Fitting a minibinder to ClpS

An asparagine on a loop of the target met three binder residues at once, each offering it a hydrogen bond. The target was the ATP-dependent Clp protease adapter protein ClpS from Brevibacterium senegalense, and its partner was an 87-residue minibinder.

Target sequence: MRGVTAPVRDVPWVTVVLNDPVNLMSYVEFVFREYFGYTREKARRLMLEVHERGRSRVSTGTREQMEADVQAMHGYGLWAECRPADDRGDA

Starting binder: MIEAFKKIHLKIKSLLRKMAAENGGDVDAVVEAVKNDPEVMYKIAEKYGVSKKETKRLYREIRRFATEYSKENGDDDDDDEYLFLFQ

The two are predicted to dock like this:
């Protein structure tokens, strides 16, 4: 018995913001800066990923945290969803 | 100030989405039309109860938020509500 594998406790989840053509780029950057507390440079980079790639993984954490982040993004008028993080996609 | 930008942004978005719903749901076409002709946005807004004066005020506020970030030479009497940077 290898090691009692503890039950998976909190597989990381991510919040993904999807592009919405009626959103202003400056507003999306603003939301990332204000809600997540990101630097202007990071918020700009994530906003540009949404614009150029159609979506961006803007935060990671527990499932409950990501569900809350999704609701916050919806409250700011952004398209968002959460899902379990890739096991290798971001390494 | 945060609530002011959010409210203005959501109001503009709501007007554009209402127009798109009447145009077969083509949001990209509505955004393109507004980008190419400021009068289109004024007509959309008036259709849904927002006067031209109010729409100009909303555009000035959006431009102030945007230029506070990308500081310019202060040509604020220019009439282009710069809608150039939609997602």
């Amino acid at each position: 018995m290898r090691g009692v594998t503890a039950p998976v406790r909190d597989v990381p989840w991510v919040t993904v913001v999807l592009n919405d053509p009626v959103n202003l780029m400056s507003y999306v950057e603003f939301v990332f800066r204000e809600y997540f507390g990101y630097t202007r440079e990071k918020a700009r980079r994530l906003m540009l990923e949404v614009h150029e790639r159609g979506r961006s993984r803007v935060s990671t954490g527990t499932r409950e945290q990501m569900e809350a982040d999704v609701q916050a993004m919806h409250g700011y008028g952004l398209w968002a969803e959460c899902r379990p993080a890739d096991d290798r996609g971001d390494a | 100030m945060i609530e002011a930008f959010k409210k203005i942004h959501l109001k503009i978005k709501s007007l554009l989405r209402k127009m798109a719903a009447e145009n077969g749901g083509d949001v990209d076409a509505v955004v393109e039309a507004v980008k190419n002709d400021p009068e289109v946005m004024y007509k959309i807004a008036e259709k849904y109860g927002v006067s031209k004066k109010e729409t100009k005020r909303l555009y000035r506020e959006i431009r102030r938020f945007a230029t506070e970030y990308s500081k310019e030479n202060g040509d604020d009497d220019d009439d282009d509500e710069y809608l150039f940077l939609f997602q």

That asparagine was Asn23, and it was held by the binder's His9 and Lys13, on the first helix, and Gln87, at the end of the tail. Around it, the target offered acidic Asp20 and a largely nonpolar surface including Val22, Leu24, Met25, Tyr27 and Phe30. Nothing was measured in a lab: the structures were predicted, and every effect was judged by computation. Each step altered the best design so far, called the baseline, and was compared with it.

Step 1 swapped histidine 9 to arginine and glutamine 87 to arginine. The modelled interface deteriorated sharply, leaving no reliable placement for the binder. His9 had lain against the target's Asn23, Leu24 and Tyr27, while Gln87 had nestled among Met25, Val28, Met47 and His51. Long, charged arginines may have suited these close quarters poorly, though either could have been responsible.

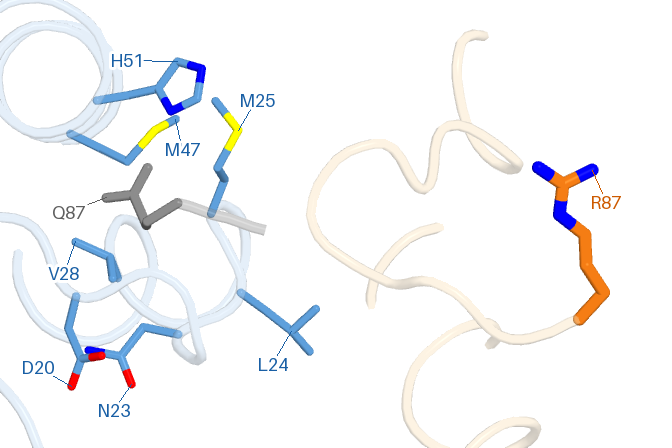
Glutamine 87 to arginine, overlaid on the earlier pose near the target's Asn23, Met25 and His51, with the old side chain gray, the new one orange and target residues blue. The close-ups each come from a single predicted structure, whose polar contacts are dashed; the text counts only contacts that most of the models share.

Step 2 combined histidine 9 to leucine with isoleucine 62 to alanine, and predicted affinity was far lower. The model could not settle on a binding arrangement. Leucine could not supply histidine's hydrogen bond to the target's Asn23, and alanine, on the fourth helix, offered less bulk where isoleucine had touched the target's Leu24. Either loss might have mattered.

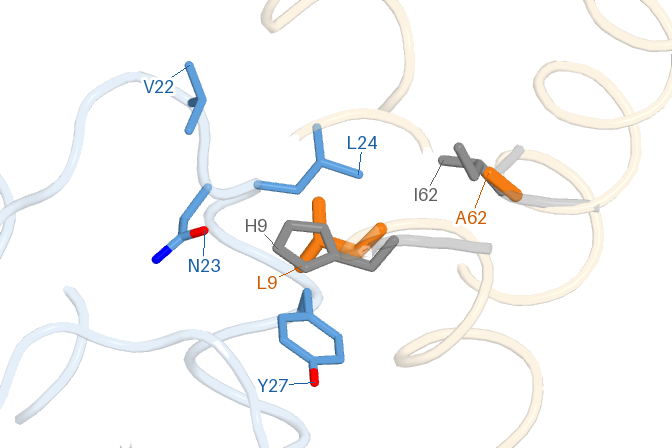
Histidine 9 to leucine and isoleucine 62 to alanine, overlaid on the earlier pose beside the target's Asn23, Leu24 and Tyr27.

Step 3 tried arginine 17 to isoleucine and alanine 66 to glycine. The calculation saw little difference, so the baseline stayed. The first helix lost a salt bridge to the target's Asp20, the fourth lost a faint touch on Ser26, and the binder's Tyr82 picked up the target's Arg44. The bridge seemed dispensable, perhaps because the binder's Lys13 also paired with Asp20.

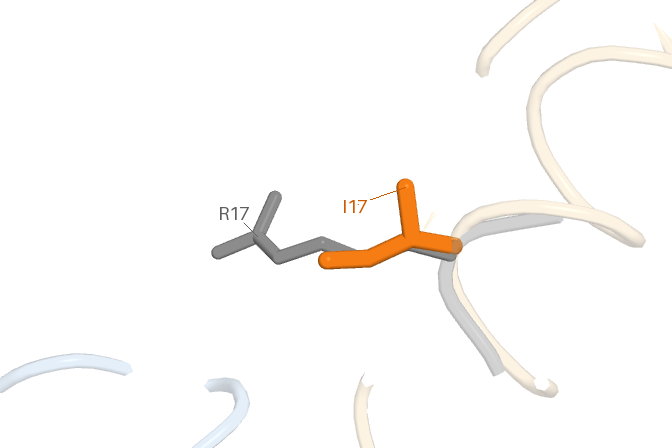
Arginine 17 to isoleucine, with the old binder overlaid on the new pose and no target residue near enough to draw.

Step 4 swapped isoleucine 2 to leucine and asparagine 73 to histidine. The modelled interface improved, and this became the baseline. At the start of the first helix, leucine kept the target's Phe30 and Glu34 and added Val31 and Tyr76, suggesting that its different branching fitted this mostly nonpolar patch. Position 73 had no lasting target contact either way, and the binder's Tyr82 again met the target's Arg44. Neither swap was tested alone.

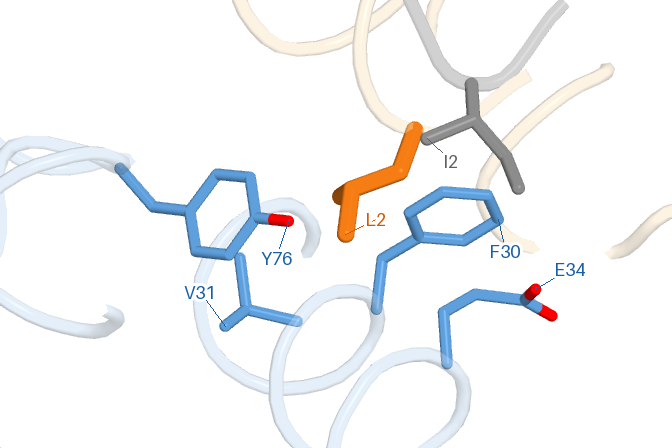
Isoleucine 2 to leucine among the target's Phe30, Val31, Glu34 and Tyr76.

In step 5, phenylalanine 86 to isoleucine was computed to be unfavorable. The ring, in the binder's tail, had covered the target's Val22 and Leu24. Isoleucine reached only Val22, and the binder's Val31 lost its own contact there. The smaller side chain probably left this greasy patch underfilled.

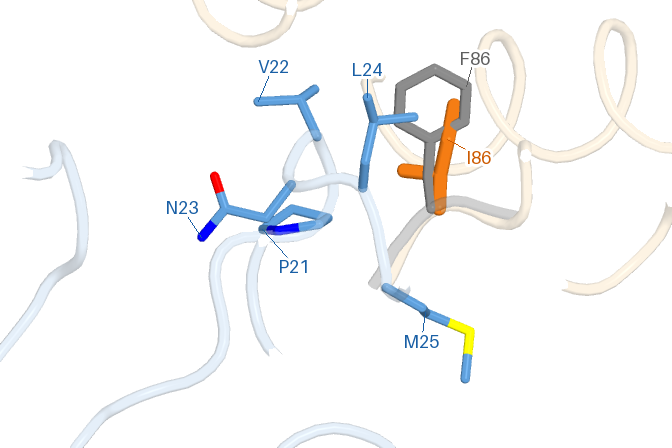
Phenylalanine 86 to isoleucine beside the target's Val22 and Leu24.

Step 6, phenylalanine 86 to tryptophan, lowered predicted affinity. The larger ring kept both contacts and added the target's Asn23. However, the binder's His9 traded its hydrogen bond to Asn23 for one to the Leu24 backbone, and the binder's Phe5 lost the target's Ser26. Extra bulk may have displaced the first helix, making phenylalanine the best fit of the three.

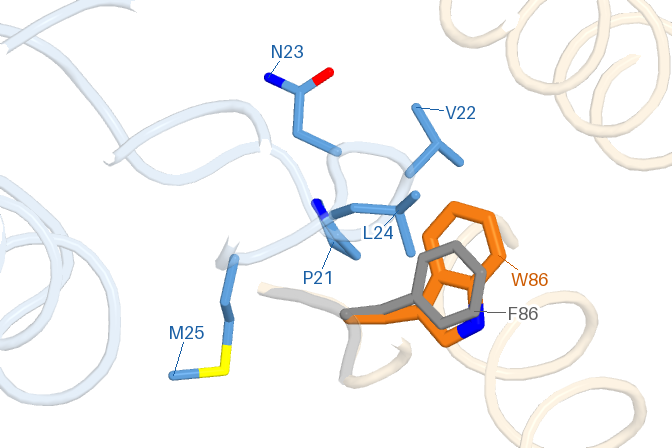
Phenylalanine 86 to tryptophan beside the target's Val22, Asn23 and Leu24.

Step 7 swapped aspartate 28 to asparagine, leaving predicted affinity essentially level and the baseline in place. This second-helix residue went from grazing the target's Pro21 to resting on it, but neither its charge nor the closer touch appeared to matter much.

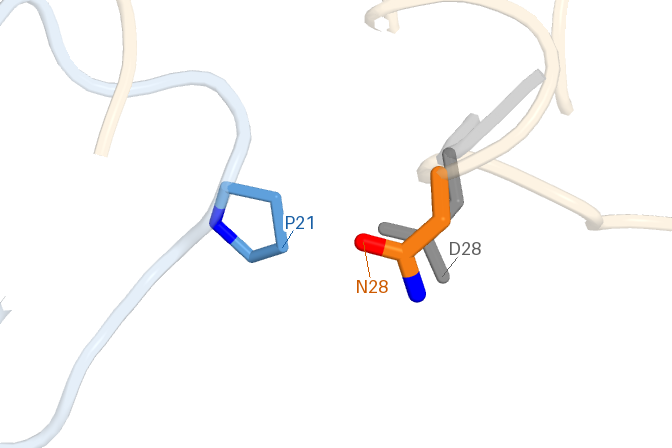
Aspartate 28 to asparagine next to the target's Pro21.

With phenylalanine 5 to threonine in step 8, the binder was far less likely to bind, by the model, and no trustworthy complex emerged. The ring had spread from the first helix across the target's Ser26, Tyr27 and Phe30. Small, polar threonine presumably could not replace that broad packing against two aromatic neighbors.

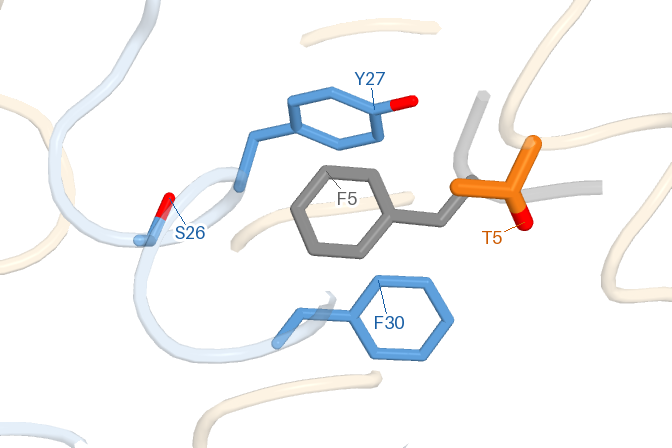
Phenylalanine 5 to threonine near the target's Ser26, Tyr27 and Phe30.

Step 9, aspartate 77 to proline, was favored by the calculation and carried forward. Neither residue at this loop position kept contact with the target. Elsewhere, the binder's Arg17 gained the target's Val22, while the binder's Leu2 lost Val31 and Glu34. These shifts did not explain the result, although proline may have stiffened the loop helpfully.

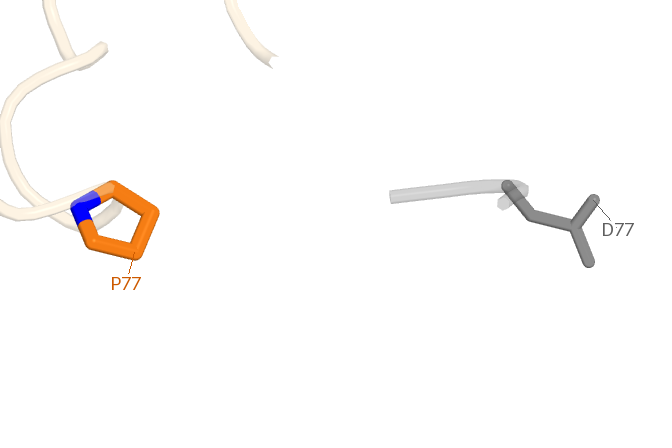
Aspartate 77 to proline, with the old binder overlaid on the new pose and no target residue within drawing range.

Step 10 swapped leucine 83 to isoleucine, and the modelled interface deteriorated. This tail residue kept its backbone hydrogen bond to the target's Ser26, but neighboring Tyr82 lost the target's Met47. Isoleucine branches closer to the backbone, which may have nudged the tail out of shape.

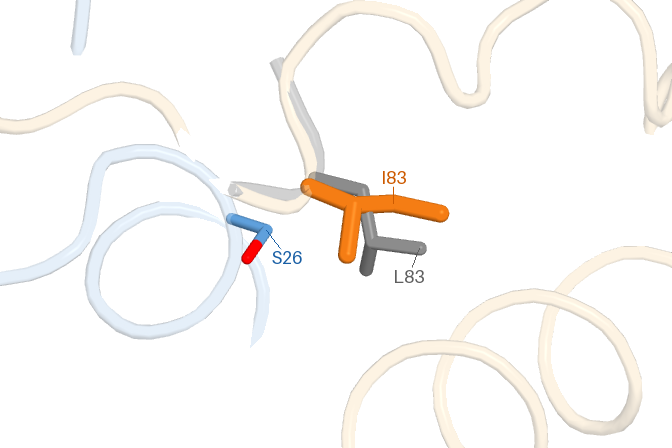
Leucine 83 to isoleucine beside the target's Ser26.

In step 11, tyrosine 69 to serine was disfavored by the calculation. From the fourth helix, tyrosine had lain against the target's Phe30, Arg33 and Glu34 and hydrogen-bonded to Glu34. Serine held none of these, probably because it had a hydroxyl without the ring's reach. The binder's Asp75 also lost its salt bridge to the target's Arg33, one of several secondary shifts.

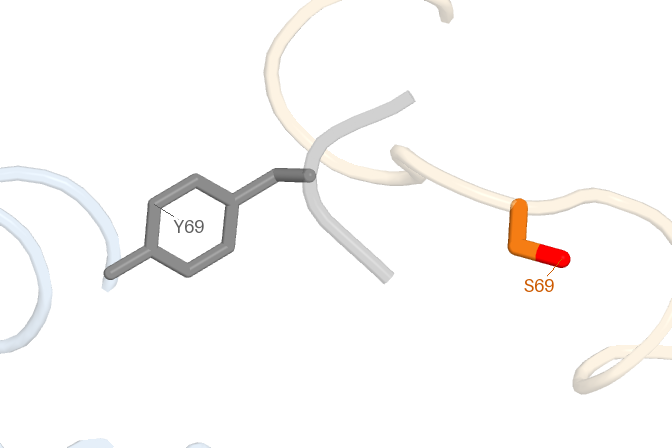
Tyrosine 69 to serine, with the old binder overlaid on the new pose and no target residue close enough to show.

Step 12 swapped phenylalanine 65 to isoleucine. Predicted affinity was higher, and the baseline took on the swap. Both side chains reached from the fourth helix to the target's Phe30, and the binder's Leu2 regained the target's Glu34. A more compact residue may have eased crowding around Phe30, though the contacts hardly showed why.

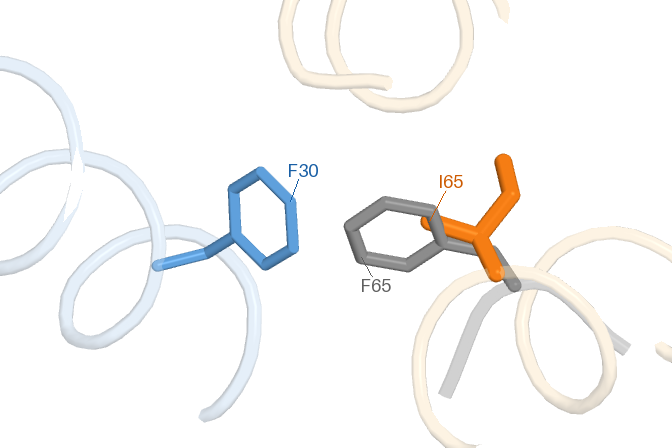
Phenylalanine 65 to isoleucine against the target's Phe30.

Step 13 paired leucine 2 to tryptophan with lysine 13 to leucine. The combination was computed to be strongly unfavorable, with no dependable pose. Lysine had formed a salt bridge with the target's Asp20 and hydrogen bonds to Asn23 and the Gly77 backbone, none of which a leucine side chain could make. Tryptophan may also have overfilled the patch by the target's Phe30 and Tyr76, so the cause remained uncertain.

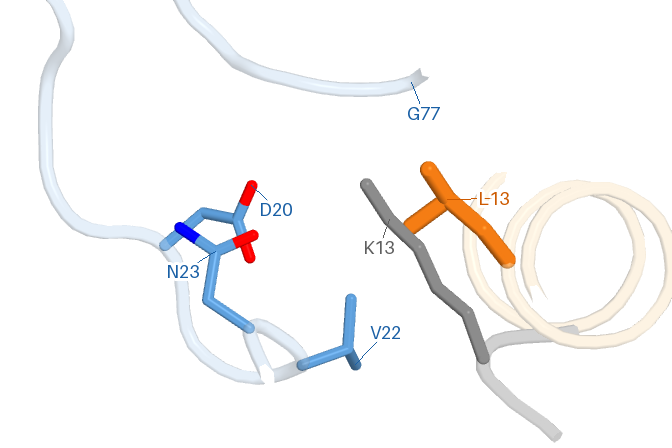
Lysine 13 to leucine near the target's Asp20, Val22, Asn23 and Gly77.

Step 14 tried valine 31 to lysine and glutamine 87 to asparagine, making the design less likely to bind, by the model. On the second helix, lysine kept the target's Pro21 but lost Val22. The shorter asparagine preserved the backbone hydrogen bonds and added a touch on the target's Asn19 and another bond to His51, but no longer reached Val28 or Met47. Lost nonpolar packing at either position could have outweighed those gains.

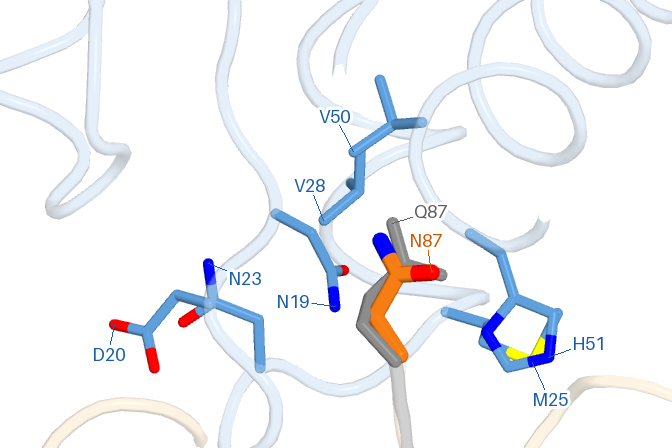
Glutamine 87 to asparagine among the target's Asn19, Asn23, Met25, Val28 and His51.

After isoleucine 62 to leucine in step 15, the modelled interface deteriorated. Both residues only brushed the target's Leu24, but the binder's Ile65 lost the target's Phe30. The effect may have been indirect, through the seating of the fourth helix.

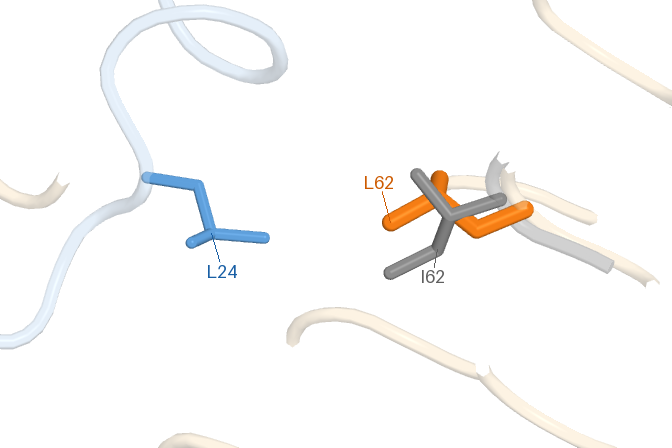
Isoleucine 62 to leucine near the target's Leu24.

Step 16, leucine 85 to asparagine, was computed to be about neutral and was not kept. Both residues touched the target's Met25 and hydrogen-bonded to it backbone to backbone, although the binder's Gln87 stopped packing against the target's His51. This tail position seemed to work mainly through its backbone.

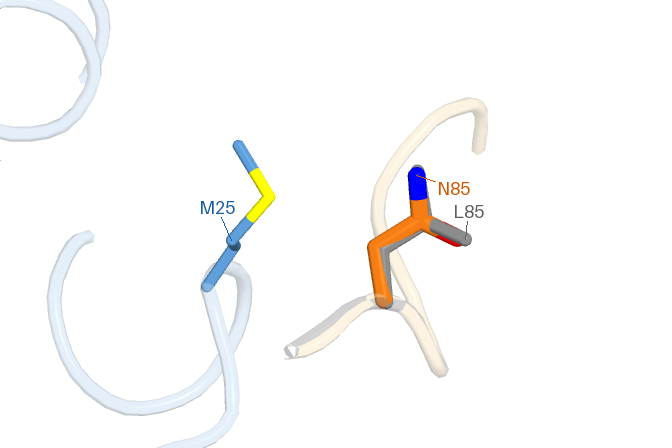
Leucine 85 to asparagine beside the target's Met25.

The best design was the one from step 12, carrying isoleucine 2 to leucine, phenylalanine 65 to isoleucine, asparagine 73 to histidine and aspartate 77 to proline. Its interface was confidently modelled, and its predicted affinity was far higher than at the start.

Final binder: MLEAFKKIHLKIKSLLRKMAAENGGDVDAVVEAVKNDPEVMYKIAEKYGVSKKETKRLYREIRRIATEYSKEHGDDPDDDEYLFLFQ

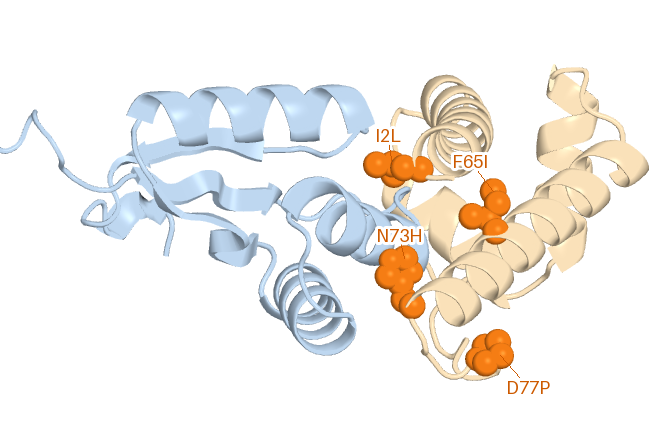
The final complex, with the target pale blue, the binder pale orange and the side chains changed from the start as orange spheres.

Around the target's Tyr27 and Phe30, the predictions favored an aromatic ring at binder position 5, a long-reaching tyrosine at 69 and a compact hydrophobic residue at 65. Over the target's Val22 and Leu24, they favored phenylalanine at binder position 86 above both a smaller and a larger substitute. Proline was preferred to aspartate at loop position 77.

The best model also kept Leu2 and Val31 on nonpolar patches, and His9, Lys13 and Gln87 hydrogen-bonded to the target's Asn23, with Lys13 countering the charge of its Asp20. These five binder positions were only changed in paired swaps, so their individual roles were less certain. Positions 17, 28, 66 and 85 looked more forgiving. The predictions argued against small polar residues at 5 or 69, against disturbing the network around Asn23, and against treating leucine and isoleucine as interchangeable at 62 or 83.